User: How can a nanobody grip a surface where charged side chains lie among aromatic and greasy ones? The target is tagatose-bisphosphate aldolase from Bacillota.

Target sequence: MKRENDGERTMWKWFRKKRITDGEIELILSGTSKDPDPEGWGNTFLYDILELKTGKIIGRCDLRLGNTKTLYIGGNIGYTVYVPYRGKHTAAKACKLLFDVARGFGVKQLIITCNPDNLASYRTCELAGCTLKEIVPVPLDHELYLQGDRYKAIFIKNLVESTD

Starting nanobody: QVQLVESGGGLVQVGGSLRLSCVVSGSVSSLGWMGWYRQAPGKRREMVADIFILGNAFYAGSVKGRFTISRDNAKKTSYLQMNNVKPEDTGVYYCRLSGDGDYWGQGTQVTVSS

A model of the two together, with the target as the first chain:
Amino acid sequence: MKRENDGERTMWKWFRKKRITDGEIELILSGTSKDPDPEGWGNTFLYDILELKTGKIIGRCDLRLGNTKTLYIGGNIGYTVYVPYRGKHTAAKACKLLFDVARGFGVKQLIITCNPDNLASYRTCELAGCTLKEIVPVPLDHELYLQGDRYKAIFIKNLVESTD
Amino acid sequence: QVQLVESGGGLVQVGGSLRLSCVVSGSVSSLGWMGWYRQAPGKRREMVADIFILGNAFYAGSVKGRFTISRDNAKKTSYLQMNNVKPEDTGVYYCRLSGDGDYWGQGTQVTVSS
Repeated sequence: MKRENDGERTMWKWFRKKRITDGEIELILSGTSKDPDPEGWGNTFLYDILELKTGKIIGRCDLRLGNTKTLYIGGNIGYTVYVPYRGKHTAAKACKLLFDVARGFGVKQLIITCNPDNLASYRTCELAGCTLKEIVPVPLDHELYLQGDRYKAIFIKNLVESTD
Repeated sequence: QVQLVESGGGLVQVGGSLRLSCVVSGSVSSLGWMGWYRQAPGKRREMVADIFILGNAFYAGSVKGRFTISRDNAKKTSYLQMNNVKPEDTGVYYCRLSGDGDYWGQGTQVTVSS
């Protein structure tokens, strides 16, 4: 299934070319990356968040595939909605779209993290349907500790994969 | 008013090295992602490297192992170390800040000559 020729397409190639949209926003692939460290950030897909009504880029998000200690603190998903466009649950909508992308890779579970006092991100995780697992201290040698972060809320999203 | 100023571009010989810097001036509430993009003549702009506030870095396959992105959050600066440059690396390099908004620099020319 990974070979290509003129008359065949792989499932992952079709999956990667699908429009990722809920009719209000669309995720536009802007880059990919592979972390060579097997305990690092894994394979990452970087997206711009396009607002379909206006044609404007209103934020960014990313999906990091892997199950490492680095990802437990940093999460499988990152997102930012730019300040002028906040207040419309866009981050939660982007997360739900990324859950579908992850299901297409056969992923069974994702981790999303935020500082517990970041109420907007905490709310985003709840609206996306994630379940709080625990709140853990940020390791002393982590960049975020040096920047003043002391705890991360670890949210779990179980991707109950049904055979299509 | 947020401005991004690139520096360090110029002419470099094939196989050589160059270091780009991008300084963010003005008030931003979040430094989020700081990235480098490039546009070669006749091509679309493409991501070269991107680094999240947590320090995790992401690279295009064409530059992995040769380029290194880093950031200094206290100075609101990102750096792109370009090693073992190739003719294909020629183009205008733009820094990008995706924090409390989406900001782009004016670009700095990098030309790789034989």

Reply: It has to cover the nonpolar patches while finding partners for the charges it buries. Here the target offers strands carrying Leu46, Asp48 and Arg60, flanked by loops bearing Trp41 and Tyr82. Numbering runs sequentially along each chain, with no antibody scheme. All structures and binding outcomes here come from computation, not measurement.

User: In the binder's CDR3, Asp102 rests against the target's Tyr82. What happens with glutamate in place of Asp102?

Reply: The design ranks far worse than the start, and the model cannot place it reliably. The charge is unchanged, so the extra length may matter, though the contacts don't show why.

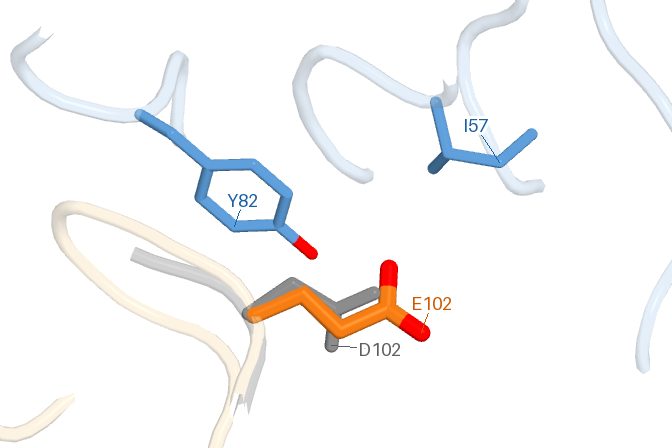
Glutamate in place of the binder's Asp102 near the target's Ile57 and Tyr82, with the old side chain gray, the new one orange and target residues blue. Each close-up shows one of several predicted models, with close polar atoms joined by dashes; the text follows the consensus of the predictions, so the two can differ.

User: Asp50, in CDR2, forms a salt bridge with the target's Arg60. What about glycine in place of Asp50?

Reply: By the model, binding is far less likely. No dependable pose emerges, probably because glycine leaves that arginine without its countercharge.

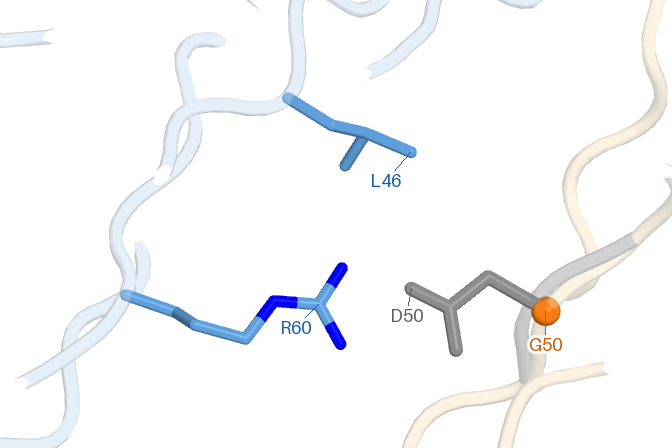
Glycine in place of Asp50, with the target's Leu46 and Arg60.

User: The binder's Gly101 only grazes the target's Tyr82, which Asp102 also touches. Suppose we put arginine in place of Gly101 and serine in place of Asp102?

Reply: That pair ranks far worse, with no settled pose. It adds a positive charge and removes a negative one, but neither change can be blamed alone.

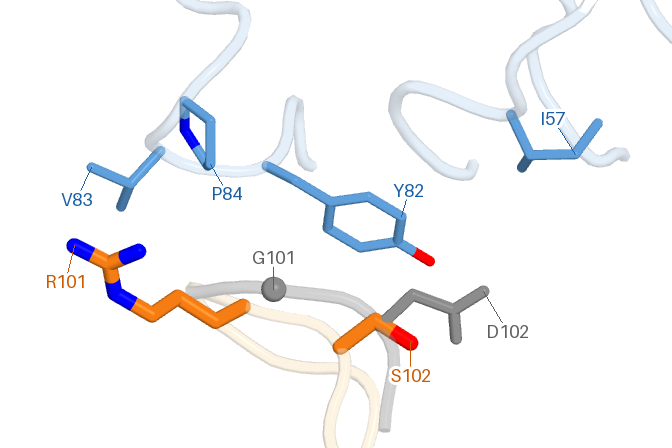
Arginine in place of Gly101 and serine in place of Asp102, with the target's Tyr82, Val83 and Pro84.

User: Leu54, in CDR2, lies against the target's Trp41 and Leu144. How does lysine in place of Leu54 fare?

Reply: It is far less likely to bind, by the model, and its placement is uncertain. Burying a charge between those nonpolar side chains is plausibly costly.

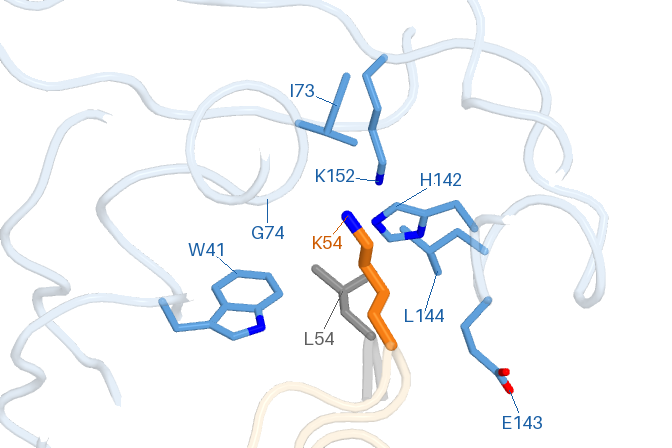
Lysine in place of Leu54, with target residues including Trp41, Glu143 and Leu144.

User: Back at the CDR3 pair beside the target's Tyr82, what of valine in place of Gly101 and valine in place of Asp102?

Reply: This design ranks far worse and has no trustworthy pose. Valine branches close to the backbone and could constrain the loop, although the two effects can't be separated.

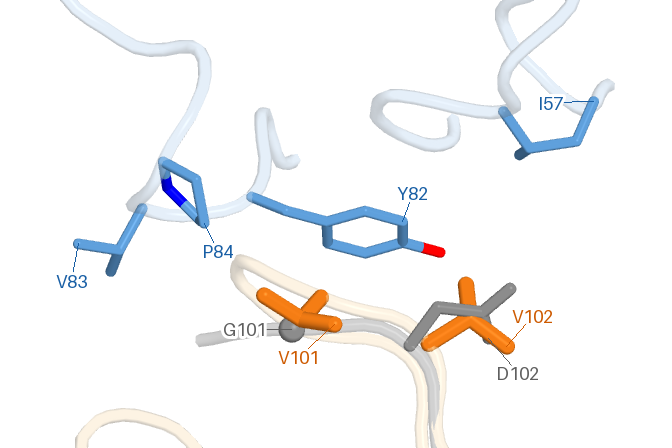
Valine in place of both Gly101 and Asp102, with the target's Tyr82, Val83 and Pro84.

User: And tyrosine in place of Gly101, with its faint contact to the target's Tyr82?

Reply: This ranks better than the start and becomes the current lead. The new ring lies against the target's Val83 and Pro84, likely covering nonpolar surface that glycine cannot reach. The binder's Arg96 gains a hydrogen bond to the target's Tyr82, and its Asp100 a salt bridge to the target's Arg86, while its Ser98 loses a hydrogen bond to the target's Arg60.

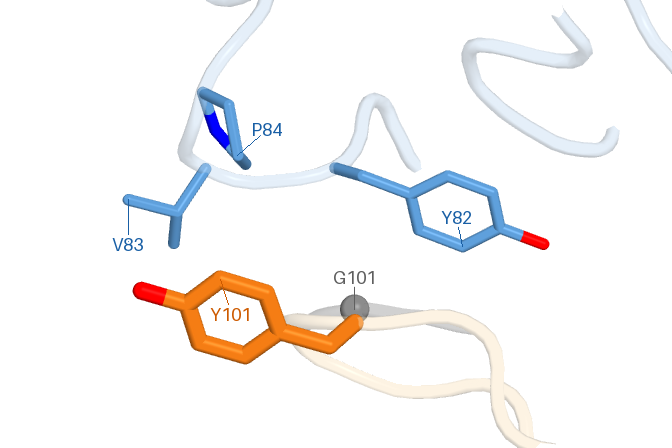
Tyrosine in place of Gly101, with the target's Tyr82, Val83 and Pro84.

User: With that ring on the target's Val83 and Pro84, what does valine in place of Tyr101 do?

Reply: It ranks far worse than the current lead, and the model finds no convincing pose. Nonpolar character alone seems insufficient. Since glycine is tolerated, valine may also disturb the backbone, besides lacking the ring's reach.

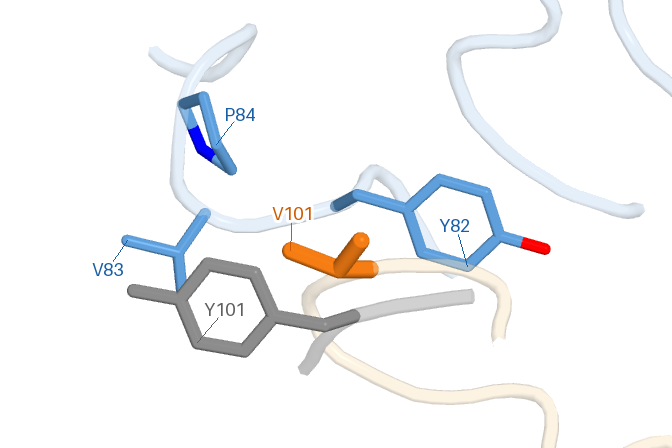
Valine in place of Tyr101, with the target's Tyr82, Val83 and Pro84.

User: The current lead still pairs Asp50 with the target's Arg60. How about arginine in place of Asp50?

Reply: Predicted binding becomes far less likely, with no reliable pose. The salt bridge cannot form, and the two arginines would presumably repel.

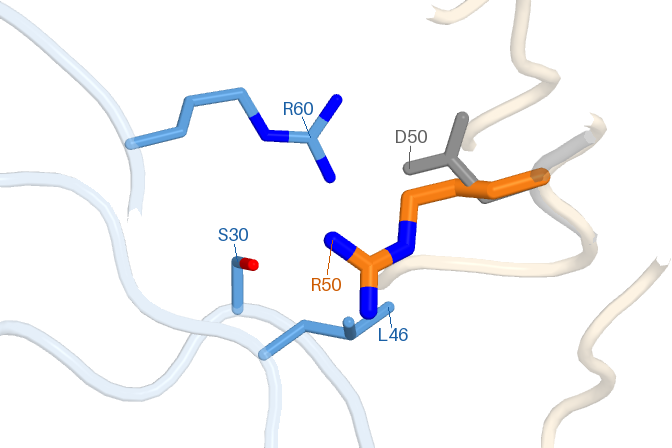
Arginine in place of Asp50, with the target's Ser30, Leu46 and Arg60.

User: What if it is leucine in place of Asp50, facing that same arginine?

Reply: The design ranks far worse, again without a clear pose. Glycine, arginine and leucine differ widely but all lack the negative charge, which suggests that the salt bridge is what matters.

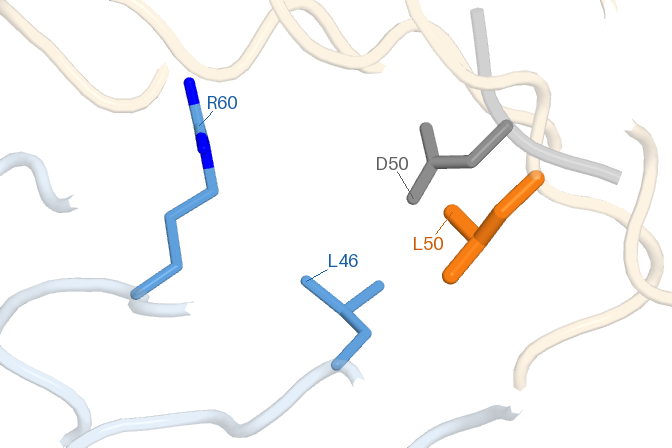
Leucine in place of Asp50, with the target's Leu46 and Arg60.

User: Tyr59, in CDR2, hydrogen-bonds through its backbone to the target's Ser33. What follows from isoleucine in place of Tyr59?

Reply: It ranks about level with the current lead, which stays. Isoleucine only brushes the target's Thr32 and Ser33, while the binder's Trp33 and Arg96 pick up contacts with the target's Asp62 and Arg60, respectively. The tyrosine ring apparently contributes little.

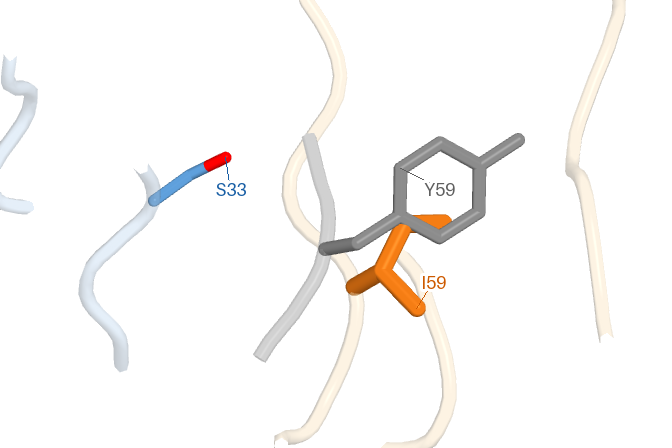
Isoleucine in place of Tyr59, with the target's Ser33.

User: In CDR3, Arg96 forms a salt bridge with the target's Asp48 and a hydrogen bond with Tyr82, and sits near the like-charged Arg60. The binder's Asp100 pairs with the target's Arg86 and meets Val83 through packing and a backbone hydrogen bond. What about leucine in place of Arg96 and isoleucine in place of Asp100?

Reply: Together they make binding far less likely, by the model, and leave the pose unresolved. Losing the salt bridges probably outweighs any relief from repulsion, but each change's share is unknown.

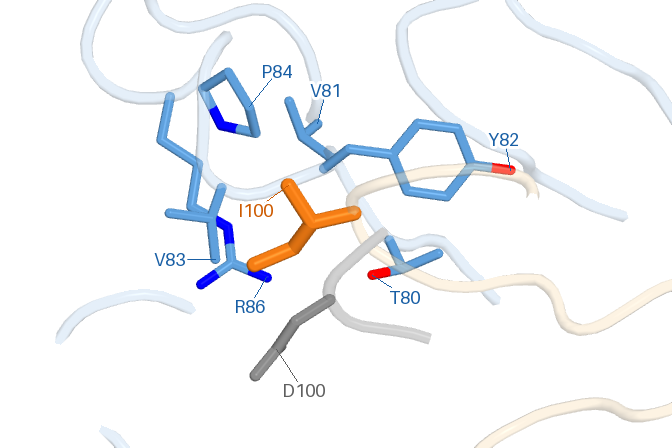
Isoleucine in place of Asp100, with target residues including Val83, Pro84 and Arg86.

User: Ile53, in CDR2, makes a backbone hydrogen bond to the target's Gln147. How does arginine in place of Ile53 compare?

Reply: The ranking is essentially unchanged, so the current lead remains. Arginine keeps that bond, adds side-chain contact and hydrogen bonding with Gln147, and forms a salt bridge with the target's Asp149. The binder's Arg96 also touches the target's Arg60. The new arginine lies near the target's Lys152, however, and that repulsion, or the cost of shedding water, may cancel the gains.

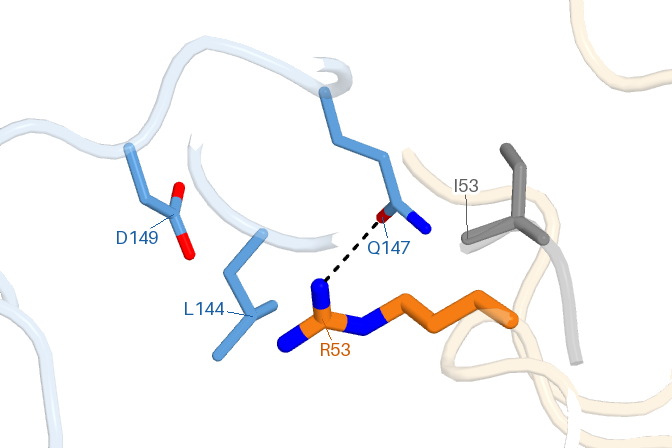
Arginine in place of Ile53, with the target's Leu144, Gln147 and Asp149.

User: Phe58, in CDR2, sits against the target's Ser33, Thr44 and Leu46, and the binder's Asp102 against the target's Tyr82. Consider tryptophan in place of Phe58 with proline in place of Asp102.

Reply: The combination ranks far worse, and no firm pose appears. The larger ring might crowd the strands, or proline might distort CDR3. This design cannot convict tryptophan alone.

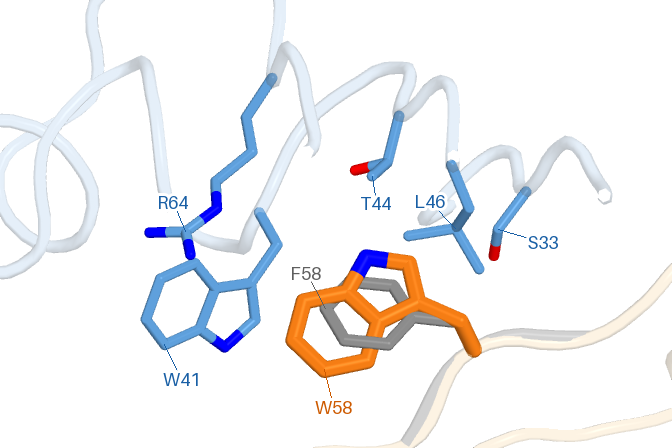
Tryptophan in place of Phe58, with target residues including Ser33, Thr44 and Leu46.

User: Gly55, in CDR2, has no lasting contact with the target. What comes of serine in place of Gly55?

Reply: The design is far more likely to bind, by the model, and becomes the current lead, retaining Tyr101. Serine hydrogen-bonds to the target's Trp41 and Glu143. The binder's Ile53 now nestles against the target's Glu143 and Leu144, and its Arg96 against the target's Arg60. A small hydroxyl that can both donate and accept seems well suited to anchoring this turn.

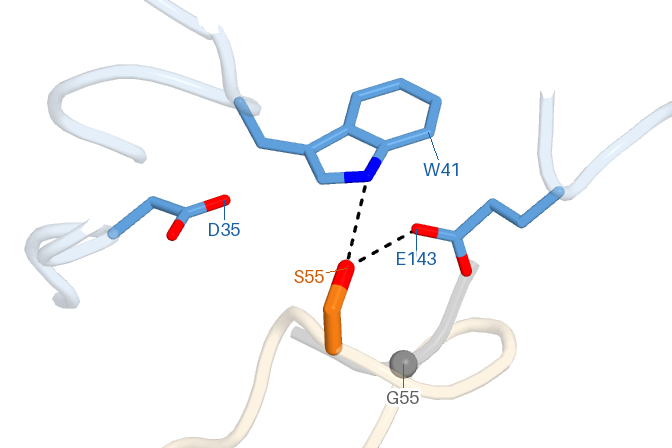
Serine in place of Gly55, with the target's Asp35, Trp41 and Glu143.

User: The binder's Asp102 still touches the target's Tyr82. What about leucine in place of Asp102?

Reply: It ranks worse than the current lead. Leucine keeps the contact, but the binder's Arg96 loses its hydrogen bond to the target's Tyr82 and its contact with Arg60, and the binder's Ile53 leaves the target's Leu144. Aspartate may help organize the loop around Arg96.

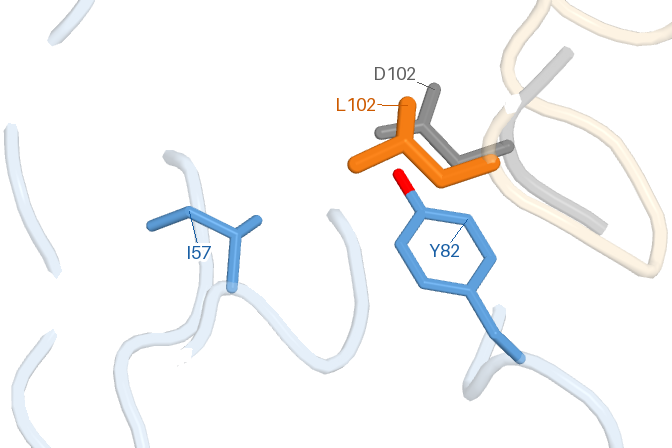
Leucine in place of Asp102, with the target's Ile57 and Tyr82.

User: And threonine in place of Asp102, beside the same tyrosine?

Reply: That ranks far worse, with no credible pose. Neither glutamate's charge, leucine's similar shape nor threonine's polarity substitutes, so aspartate's short reach and charge may both be needed. Its contact with Tyr82 doesn't explain such selectivity.

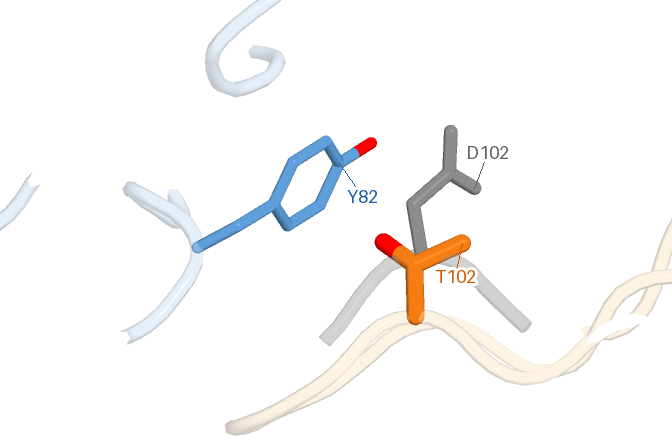
Threonine in place of Asp102, with the target's Tyr82.

User: In the current lead's CDR2, Asn56 hydrogen-bonds to the target's Ser33 and Thr44 and touches Trp41. The binder's Phe58 covers the target's Thr32, Ser33, Thr44 and Leu46. What happens with leucine in place of Asn56 and tyrosine in place of Phe58?

Reply: The design ranks better, and both changes join the current lead. Leucine gives up the hydrogen bonds and fits against the target's Trp41, Thr44 and Arg64. Tyrosine keeps the old ring's contacts, extends to the target's Gly31 and hydrogen-bonds to Asp62. The binder's Tyr59 gains a backbone-to-backbone hydrogen bond with the target's Thr32. Better nonpolar coverage and the added hydroxyl could each help, but neither is tested alone.

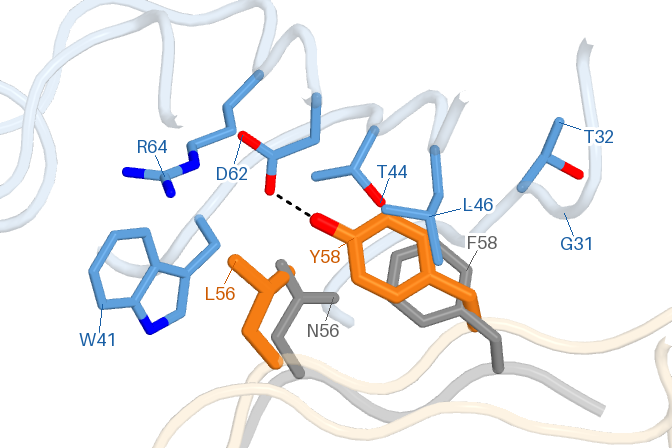
Leucine in place of Asn56 and tyrosine in place of Phe58, with target residues including Trp41, Thr44, Leu46, Asp62 and Arg64.

User: Which design comes out best overall?

Reply: The one carrying Ser55, Leu56, Tyr58 and Tyr101. It ranks far better than the start, and its interface is confidently predicted.

Its sequence: QVQLVESGGGLVQVGGSLRLSCVVSGSVSSLGWMGWYRQAPGKRREMVADIFILSLAYYAGSVKGRFTISRDNAKKTSYLQMNNVKPEDTGVYYCRLSGDYDYWGQGTQVTVSS

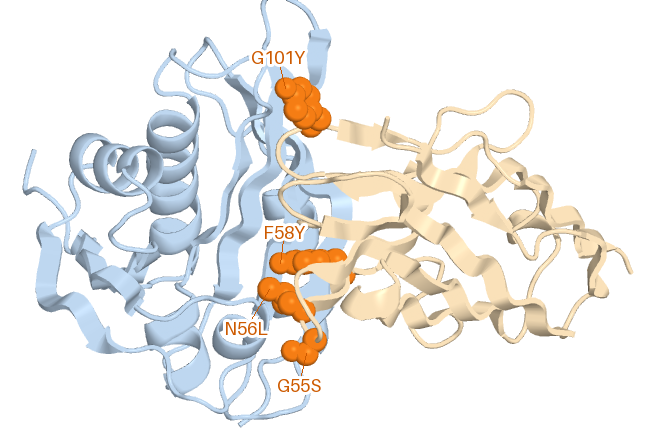
The whole final complex, with the target pale blue, the binder pale orange and side chains that differ from the start as orange spheres.

User: So what does this target want from a binder?

Reply: At the center, the predictions favor the binder's Asp50 paired with the target's Arg60, which the binder's Trp33 also covers. In CDR2 they favor nonpolar Leu54 over lysine, and a small hydroxyl at position 55 for the target's Trp41 and Glu143. Leu56 and Tyr58 are favored as a pair, covering the target's Trp41, Thr44 and Leu46 and reaching Asp62.

In CDR3 they favor a tyrosine ring at position 101 over the target's Val83 and Pro84, and aspartate at 102. They also favor keeping Arg96 and Asp100, tested only together, opposite the target's Asp48 and Arg86.

The binder's positions 53 and 59 each tolerate the substitution tried, with no predicted gain. The changes to avoid, by the model, are removing the negative charge at 50, putting lysine at 54 or valine at 101, replacing Asp102, and making both Arg96 and Asp100 nonpolar.